A site built largely from β-strands asks a binder to do several kinds of chemistry at once: satisfy exposed backbone groups, cover nonpolar side chains, and accommodate the acidic and basic residues between them. Here the site belongs to an SHSP (small heat shock protein) domain-containing protein from Pentapetalae, and the binder is a nanobody.

Target sequence: MDVVESERNYVLTVEVPGVSSKDIRVEVSDQKLTVMGMRRAWKVSAFSNESIMSYHKREITQGPYQITWPLPTNVNKDRVSAEFVEGFLQIIVPKL

Starting nanobody: QVQLQESGGGLVQAGGSLRLSCAASGSTDGIIRTGWYRQAPGKLRELVAAIYSDGRLTYADSVKGRFTISRDNAKNTVYLQMNSLKAEDTAVYYCNADVRSGGILEFYWGQGTQVTVSS

Here is the predicted structure of the unmutated complex.
């Protein structure tokens, strides 16, 4: 996760490969911003009538993930929004 | 929960116009931002335009001056007016909403509506 600051905003850029946007939530508390999500199991589209016999390699992480950033005191927590950009989630945190 | 329903897609000649609608239902009081994304075959989904609850607007550079996003609060509906359409605007258009409930921001999507621009 990268965090940049501009005159009016902080912008968080979070990598979300293999995560559906419907599985992502952002919790904003007084002290921190938390990105929560679920990496769903991949599947093989070529297997229309087949099942997996065995795994020869199995290294892709699945399941829940969570990323946290301590909030500055000068932010407008009620106006946090996000954009989805090419496998990234960009969270816009306006300053007061 | 929020449900989003797109409408207004279809086939149109280059240079023509379409208006897309995104009707929101359910717990709509928490909507902070409603946006339009599009995805053409073989391409990544991209932001087209967004309208914020405070009235702020954003547009992709490729649509500035041709597309206009607007909102009718009485109908809980966001519109995308698409003018001077080009073949490159052919895509499935998705409505998306950022919804805050308590301290949680959640994201909702519609099913998409096809826009096809022919010569």
């Amino acid at each position: 996760m990268d965090v940049v600051e501009s005159e009016r905003n902080y912008v968080l850029t979070v990598e979300v490969p293999g995560v559906s946007s419907k599985d992502i939530r952002v919790e904003v508390s007084d002290q921190k911003l938390t990105v929560m999500g679920m990496r769903r199991a991949w599947k093989v589209s070529a297997f229309s009538n087949e099942s997996i016999m065995s795994y020869h390699k199995r290294e892709i992480t699945q399941g829940p993930y969570q990323i946290t950033w301590p909030l500055p005191t000068n932010v407008n927590k009620d106006r946090v929004s996000a954009e989805f950009v090419e496998g990234f989630l960009q969270i816009i945190v306006p300053k007061l | 929960q929020v449900q989003l329903q797109e409408s207004g897609g279809g086939l149109v000649q280059a240079g023509g116009s379409l208006r897309l609608s995104c009707a929101a239902s359910g717990s709509t009081d928490g909507i902070i931002r409603t946006g339009w994304y599009r995805q053409a075959p073989g391409k990544l989904r991209e932001l087209v335009a967004a309208i914020y609850s405070d009235g702020r607007l954003t547009y992709a550079d490729s649509v500035k001056g041709r597309f206009t996003i607007s909102r009718d609060n009485a109908k809980n509906t966001v519109y995308l007016q698409m003018n001077s359409l080009k073949a490159e605007d052919t895509a499935v258009y998705y409505c998306n909403a950022d919804v805050r409930s308590g301290g949680i921001l959640e994201f909702y999507w519609g099913q998409g509506t096809q826009v096809t621009v022919s010569s």

All structures and outcomes below are a model's predictions, plausible but untested by experiment. Each mutant is made from, and compared with, the best design so far, called the incumbent.

## Mutant 1: R100→L/L105→Q

Predicted affinity falls with R100→L/L105→Q, both in CDR3. In the starting nanobody, R100 forms a salt bridge with target D78, while L105 pairs its backbone with target V26 and rests against V26, V80 and S81. The mutant cannot be placed reliably. A polar amide probably suits those valines poorly, but the pair alone cannot show which substitution is responsible.

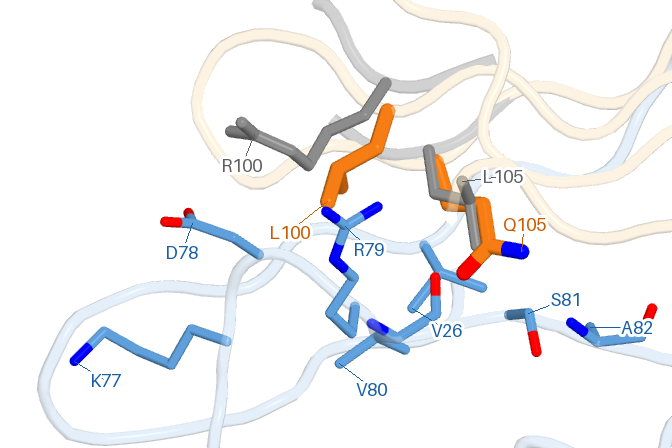
R100→L/L105→Q overlaid on the incumbent's pose, with old side chains gray, new ones orange, and target residues, including V26, D78 and V80, blue. Throughout, dashed lines are the polar contacts of just the one model drawn; the text counts only contacts that most of the models share.

## Mutant 2: L105→A

L105→A is predicted to be damaging. Alanine has the same backbone groups to offer target V26, but its methyl cannot reach as far across V26 and V80. Lost nonpolar contact is the likely cost, although the mutant's position is uncertain.

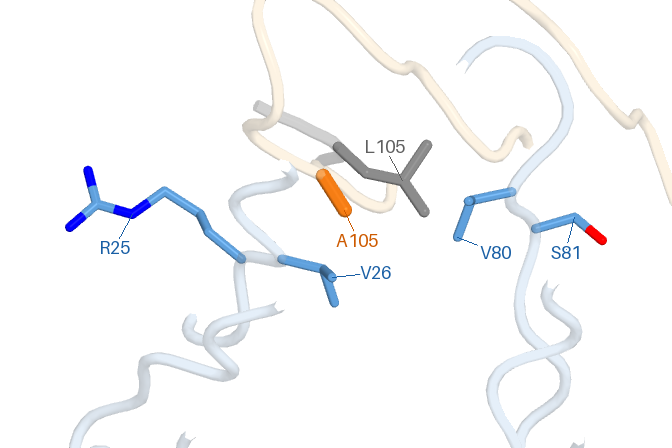
L105→A overlaid on the incumbent's pose, beside target V26, V80 and S81.

## Mutant 3: S101→R

With S101→R, predicted affinity drops. This CDR3 serine has no lasting contact with the target, and the arginine version finds no dependable placement, so contacts do not explain the loss.

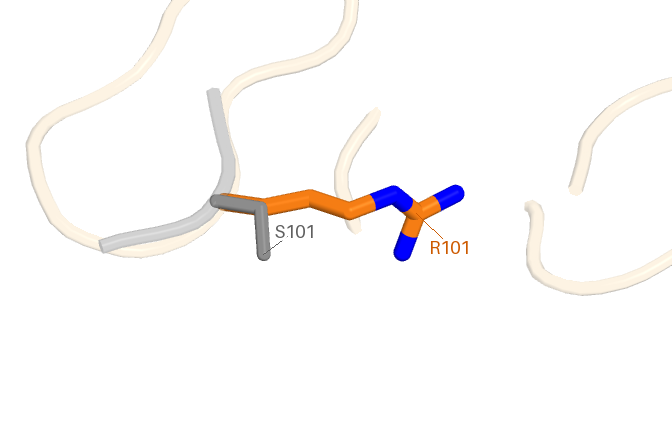
S101→R, with no target residue near enough to draw.

## Mutant 4: D98→Y

D98→Y lowers predicted affinity. The aspartate, near the start of CDR3, hydrogen-bonds to the backbone of target A82. The model leaves the tyrosine's contacts unresolved, but a large ring is probably a poor replacement for a short polar group so close to a strand.

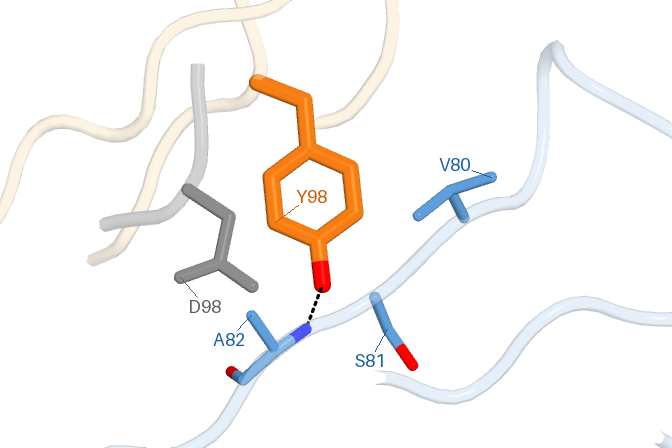
D98→Y beside target V80, S81 and A82.

## Mutant 5: R100→L

On its own, R100→L is predicted to be advantageous, and this mutant becomes the incumbent. Leucine gives up the salt bridge with target D78 but still lies against that residue. An exposed salt bridge often earns little because water competes for both charges, and a less flexible side chain may be cheaper to hold in place. The result also points to L105→Q as the liability in mutant 1.

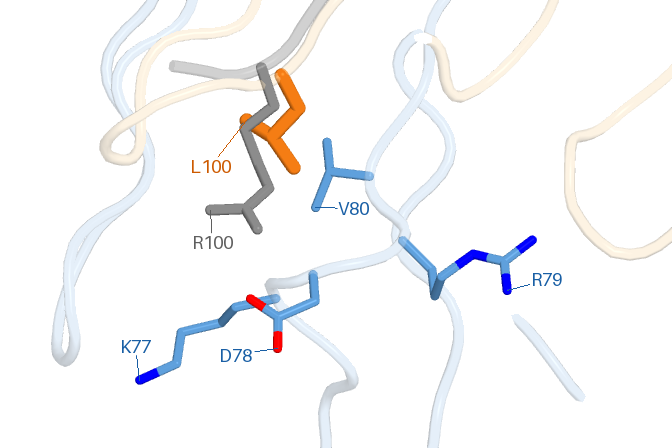
R100→L beside target K77, D78, R79 and V80.

## Mutant 6: I32→D

Predicted affinity falls steeply with I32→D in CDR1. The isoleucine only grazes target D78, R79, V80 and S81, and no reliable complex emerges for the mutant. Aspartate may be repelled by target D78, or isoleucine may help support the nanobody's own loops.

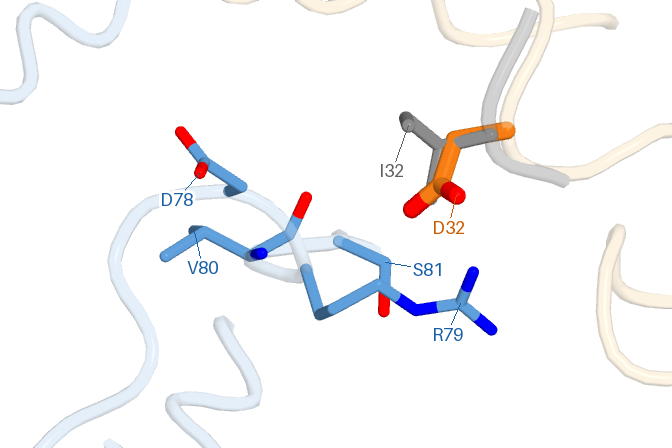
I32→D near target D78, R79, V80 and S81.

## Mutant 7: D54→T/F107→V

The pair D54→T/F107→V is predicted to be severely damaging. In the incumbent, D54 of CDR2 makes a salt bridge with target R79, and F107 of CDR3 covers target I24, V26, A82 and F84. Threonine lacks the charge, and valine is probably too small to span that nonpolar patch. The mutant's binding mode is unclear, and either loss could dominate.

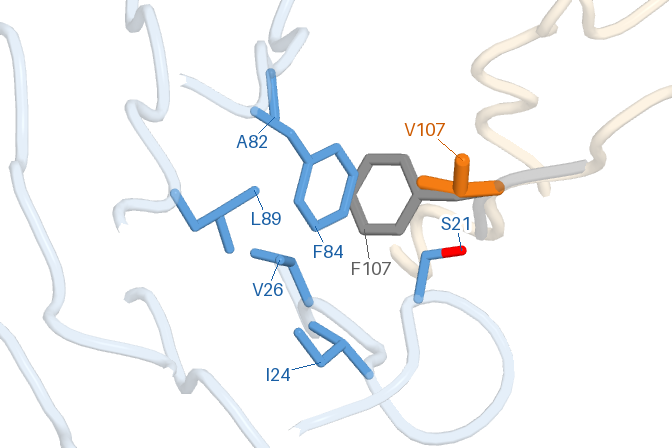
F107→V overlaid on the incumbent's pose, among target I24, V26, A82, F84 and L89.

## Mutant 8: L105→W

L105→W sharply reduces predicted affinity. Tryptophan is hydrophobic, but its broad, rigid ring may not fit where leucine nestles against target V26, V80 and S81, and the model cannot settle on a placement. Together with the alanine result, this suggests that size matters in both directions.

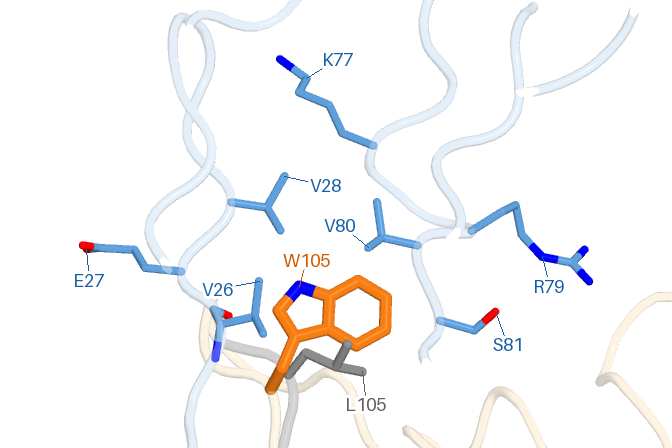
L105→W overlaid on the incumbent's pose, near target V26, V28, V80 and S81.

## Mutant 9: L100→E

A large fall in predicted affinity follows L100→E. The leucine lies against target D78, so glutamate would bring two negative charges together. Repulsion is a reasonable inference, since both arginine and leucine fare better here, though there is no trustworthy mutant structure to confirm it.

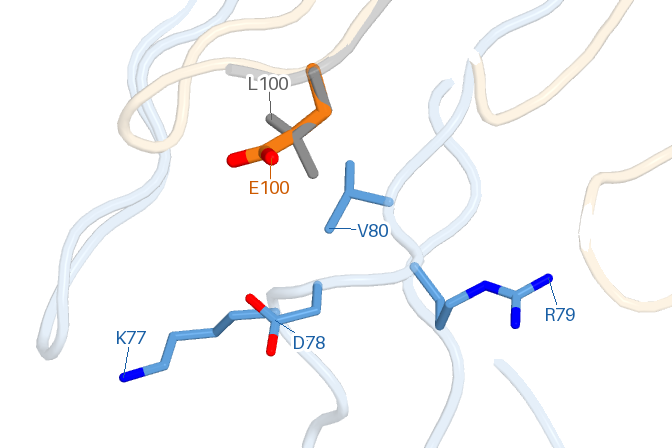
L100→E overlaid on the incumbent's pose, beside target K77, D78 and R79.

## Mutant 10: G103→L

G103→L in CDR3 is predicted to be highly damaging. The glycine makes a main-chain hydrogen bond with the backbone of target V28, while the leucine's contacts are uncertain. Glycine allows close approaches and backbone angles that other residues resist, and this pairing may depend on that freedom.

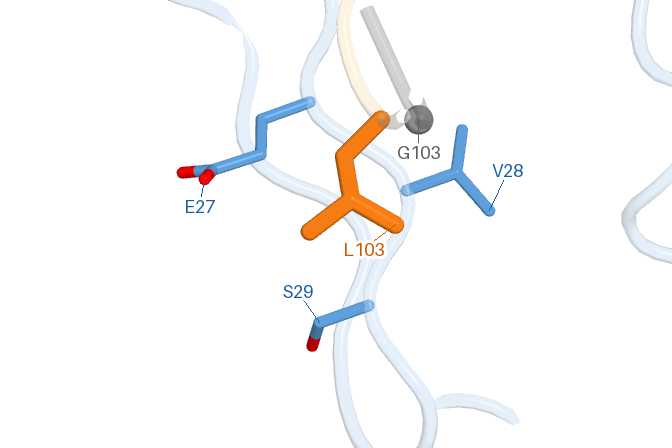
G103→L beside target E27, V28 and S29.

## Mutant 11: Y52→V/L100→E

Combining Y52→V/L100→E sends predicted affinity far below the incumbent's. Y52 in CDR2 only brushes target S81, and L100 touches target D78. The mutant has no well-defined position. Because L100→E alone is already very costly, little can be concluded about the valine.

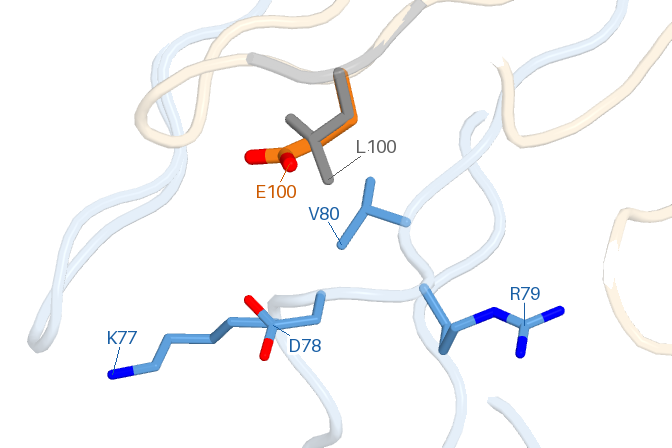
L100→E overlaid on the incumbent's pose, near target D78, R79 and V80.

## Mutant 12: S53→R

Predicted affinity declines with S53→R. This CDR2 serine hydrogen-bonds to target R79. Arginine would replace that small partner with a long side chain of the same charge as R79, a plausible source of repulsion, although the new geometry is unresolved.

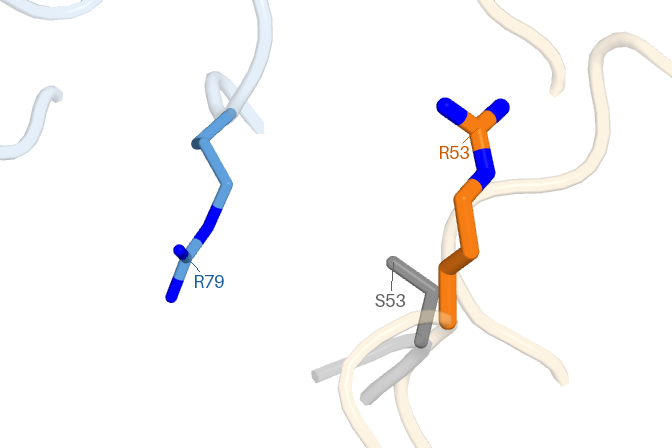
S53→R beside target R79.

## Mutant 13: L105→E

L105→E is predicted to do heavy damage. The model offers no firm placement, but a carboxylate in leucine's position would have to shed water against target V26 and V80. Smaller, larger, polar and charged replacements all lose here, suggesting a need for a medium-sized hydrocarbon.

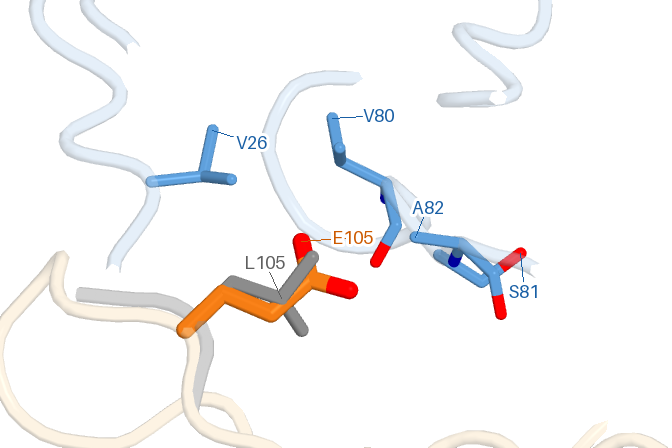
L105→E overlaid on the incumbent's pose, beside target V26, V80, S81 and A82.

## Mutant 14: R33→L/T58→K

Predicted affinity rises with R33→L/T58→K, and both substitutions join L100 in the incumbent. Beforehand, R33 in CDR1 forms a salt bridge with target E83 and a hydrogen bond to the backbone of target A82, while T58 in CDR2 has no stable contact. Afterwards, L33 rests on target S81 and K58 supplies the salt bridge to E83.

The positive partner for target E83 thus moves to another loop, which may leave the strand better matched. The gain comes even though this model loses the bridge from binder D54 to target R79 and the contact of binder F107 with target V26. Neither substitution is tested alone, so the credit belongs to the pair.

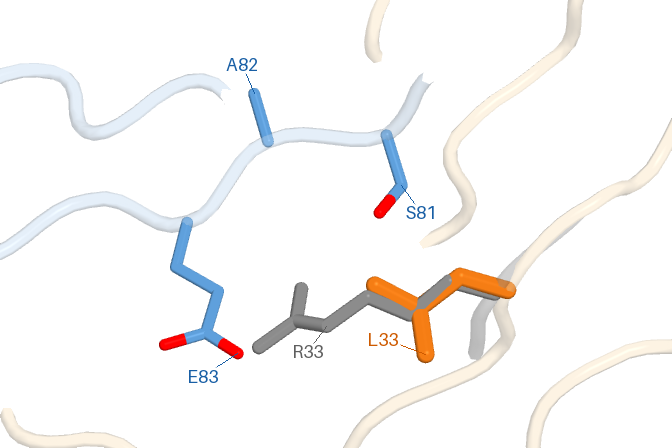
R33→L beside target S81, A82 and E83.

## Mutant 15: D98→I

With D98→I, predicted affinity plunges. Isoleucine's side chain cannot reproduce the aspartate's hydrogen bond to the backbone of target A82, and its branching may crowd the strand. As with tyrosine at this position, no convincing complex is found.

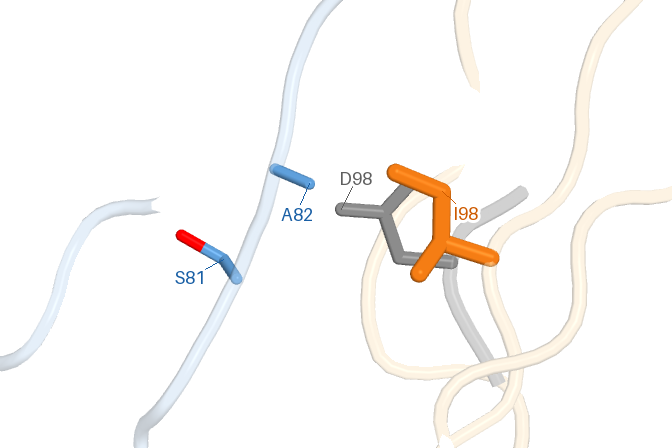
D98→I beside target S81 and A82.

## Mutant 16: D98→N

D98→N is predicted to be advantageous and is carried forward. Asparagine keeps the hydrogen bond to the backbone of target A82, and binder F107 regains its contact with target V26. An amide of nearly the same size as aspartate probably costs less to bury. The position appears to favor a short polar group without needing a charge.

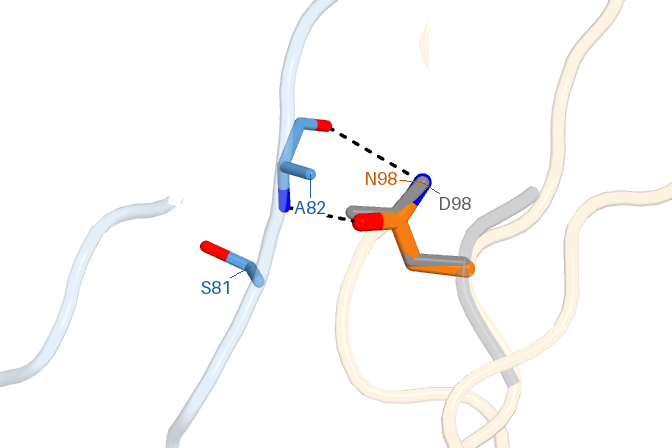
D98→N beside target S81 and A82.

## Mutant 17: G103→A/I104→P

G103→A/I104→P cuts predicted affinity drastically. A103 loses glycine's backbone bond to target V28 and makes no persistent contact. Where I104 lies across target R25 and E27, P104 reaches only E27. Both substitutions restrict the backbone and may pull CDR3 out of line with the target strand, but their effects cannot be separated.

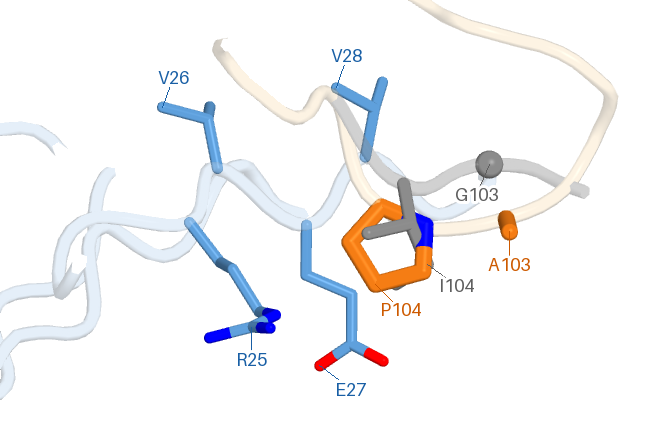
G103→A/I104→P along target R25, V26, E27 and V28.

## Mutant 18: I32→Y/Y52→R

The model predicts I32→Y/Y52→R to be strongly damaging. Both original residues touch the target only lightly. Y32 now hydrogen-bonds to the backbone of target D78 and leans on D78 and R79, while R52 skims target R79, S81, I92 and P94. Binder R56 also comes close to target R8. Repulsion among arginines may outweigh the tyrosine's added contacts, though neither substitution can be blamed alone.

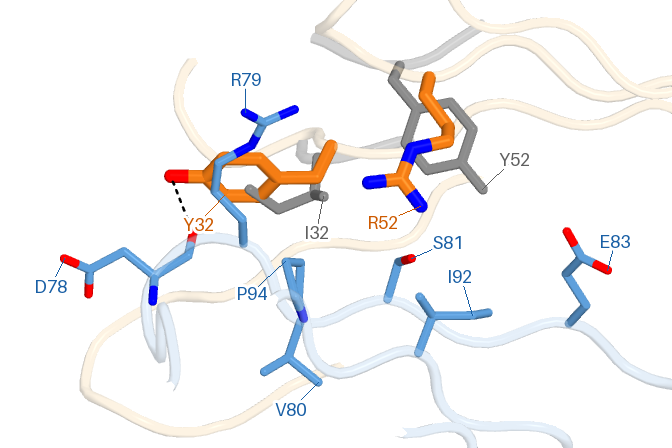
I32→Y/Y52→R near target D78, R79, S81, I92 and P94.

## Mutant 19: I104→V

I104→V is predicted to be tolerated, with essentially no change, so the incumbent stays. Valine keeps the contact with target R25 and loses the one with E27. That contact seems to matter little, provided a β-branched residue suited to an extended backbone remains.

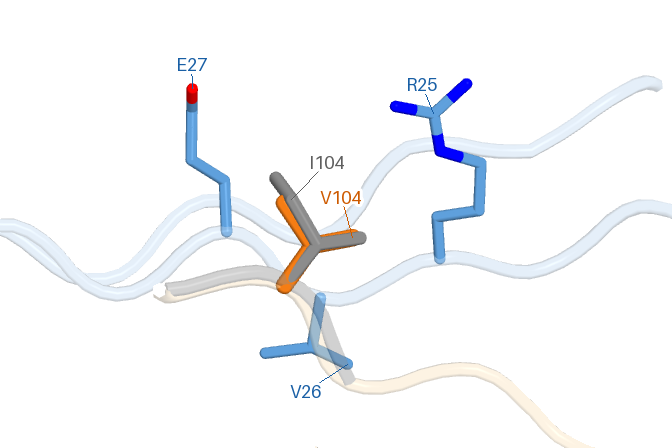
I104→V beside target R25, V26 and E27.

## The resulting design

The best design is mutant 16, which carries R33→L/T58→K/D98→N/R100→L. Its predicted affinity is far above that of the starting nanobody, and its interface is modelled with moderate confidence.

Final sequence: QVQLQESGGGLVQAGGSLRLSCAASGSTDGIILTGWYRQAPGKLRELVAAIYSDGRLKYADSVKGRFTISRDNAKNTVYLQMNSLKAEDTAVYYCNANVLSGGILEFYWGQGTQVTVSS

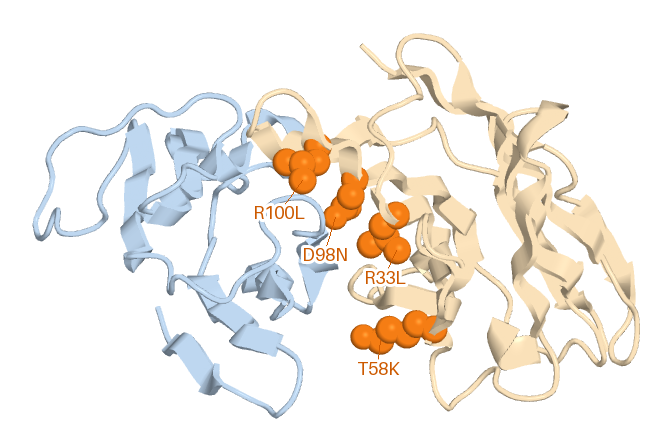
The final complex, with the target pale blue, the binder pale orange, and side chains that differ from the start as orange spheres.

## What this target wants

The predictions favor a CDR3 that pairs its backbone with target V26 and V28, using glycine at binder position 103, isoleucine or valine at 104, and leucine at 105. Binder F107 covers the nonpolar patch of target I24, V26, A82, F84 and L89, though it is only changed as part of a pair. Framework residues Y37 and W109 also contact target F84 and remain untested.

Around this core, the model prefers a short neutral amide at binder position 98 for the backbone of target A82, and leucine at 100 against target D78. It favors leucine at 33 together with lysine at 58, the partner of target E83. Binder S53 and D54 both engage target R79 in the final model.

The predictions argue against acidic residues at binder positions 32 and 100, extra arginines near target R79 or at binder position 101, bulky side chains at 98, a change of size or polarity at 105, and substitutions that restrict the backbone around 103.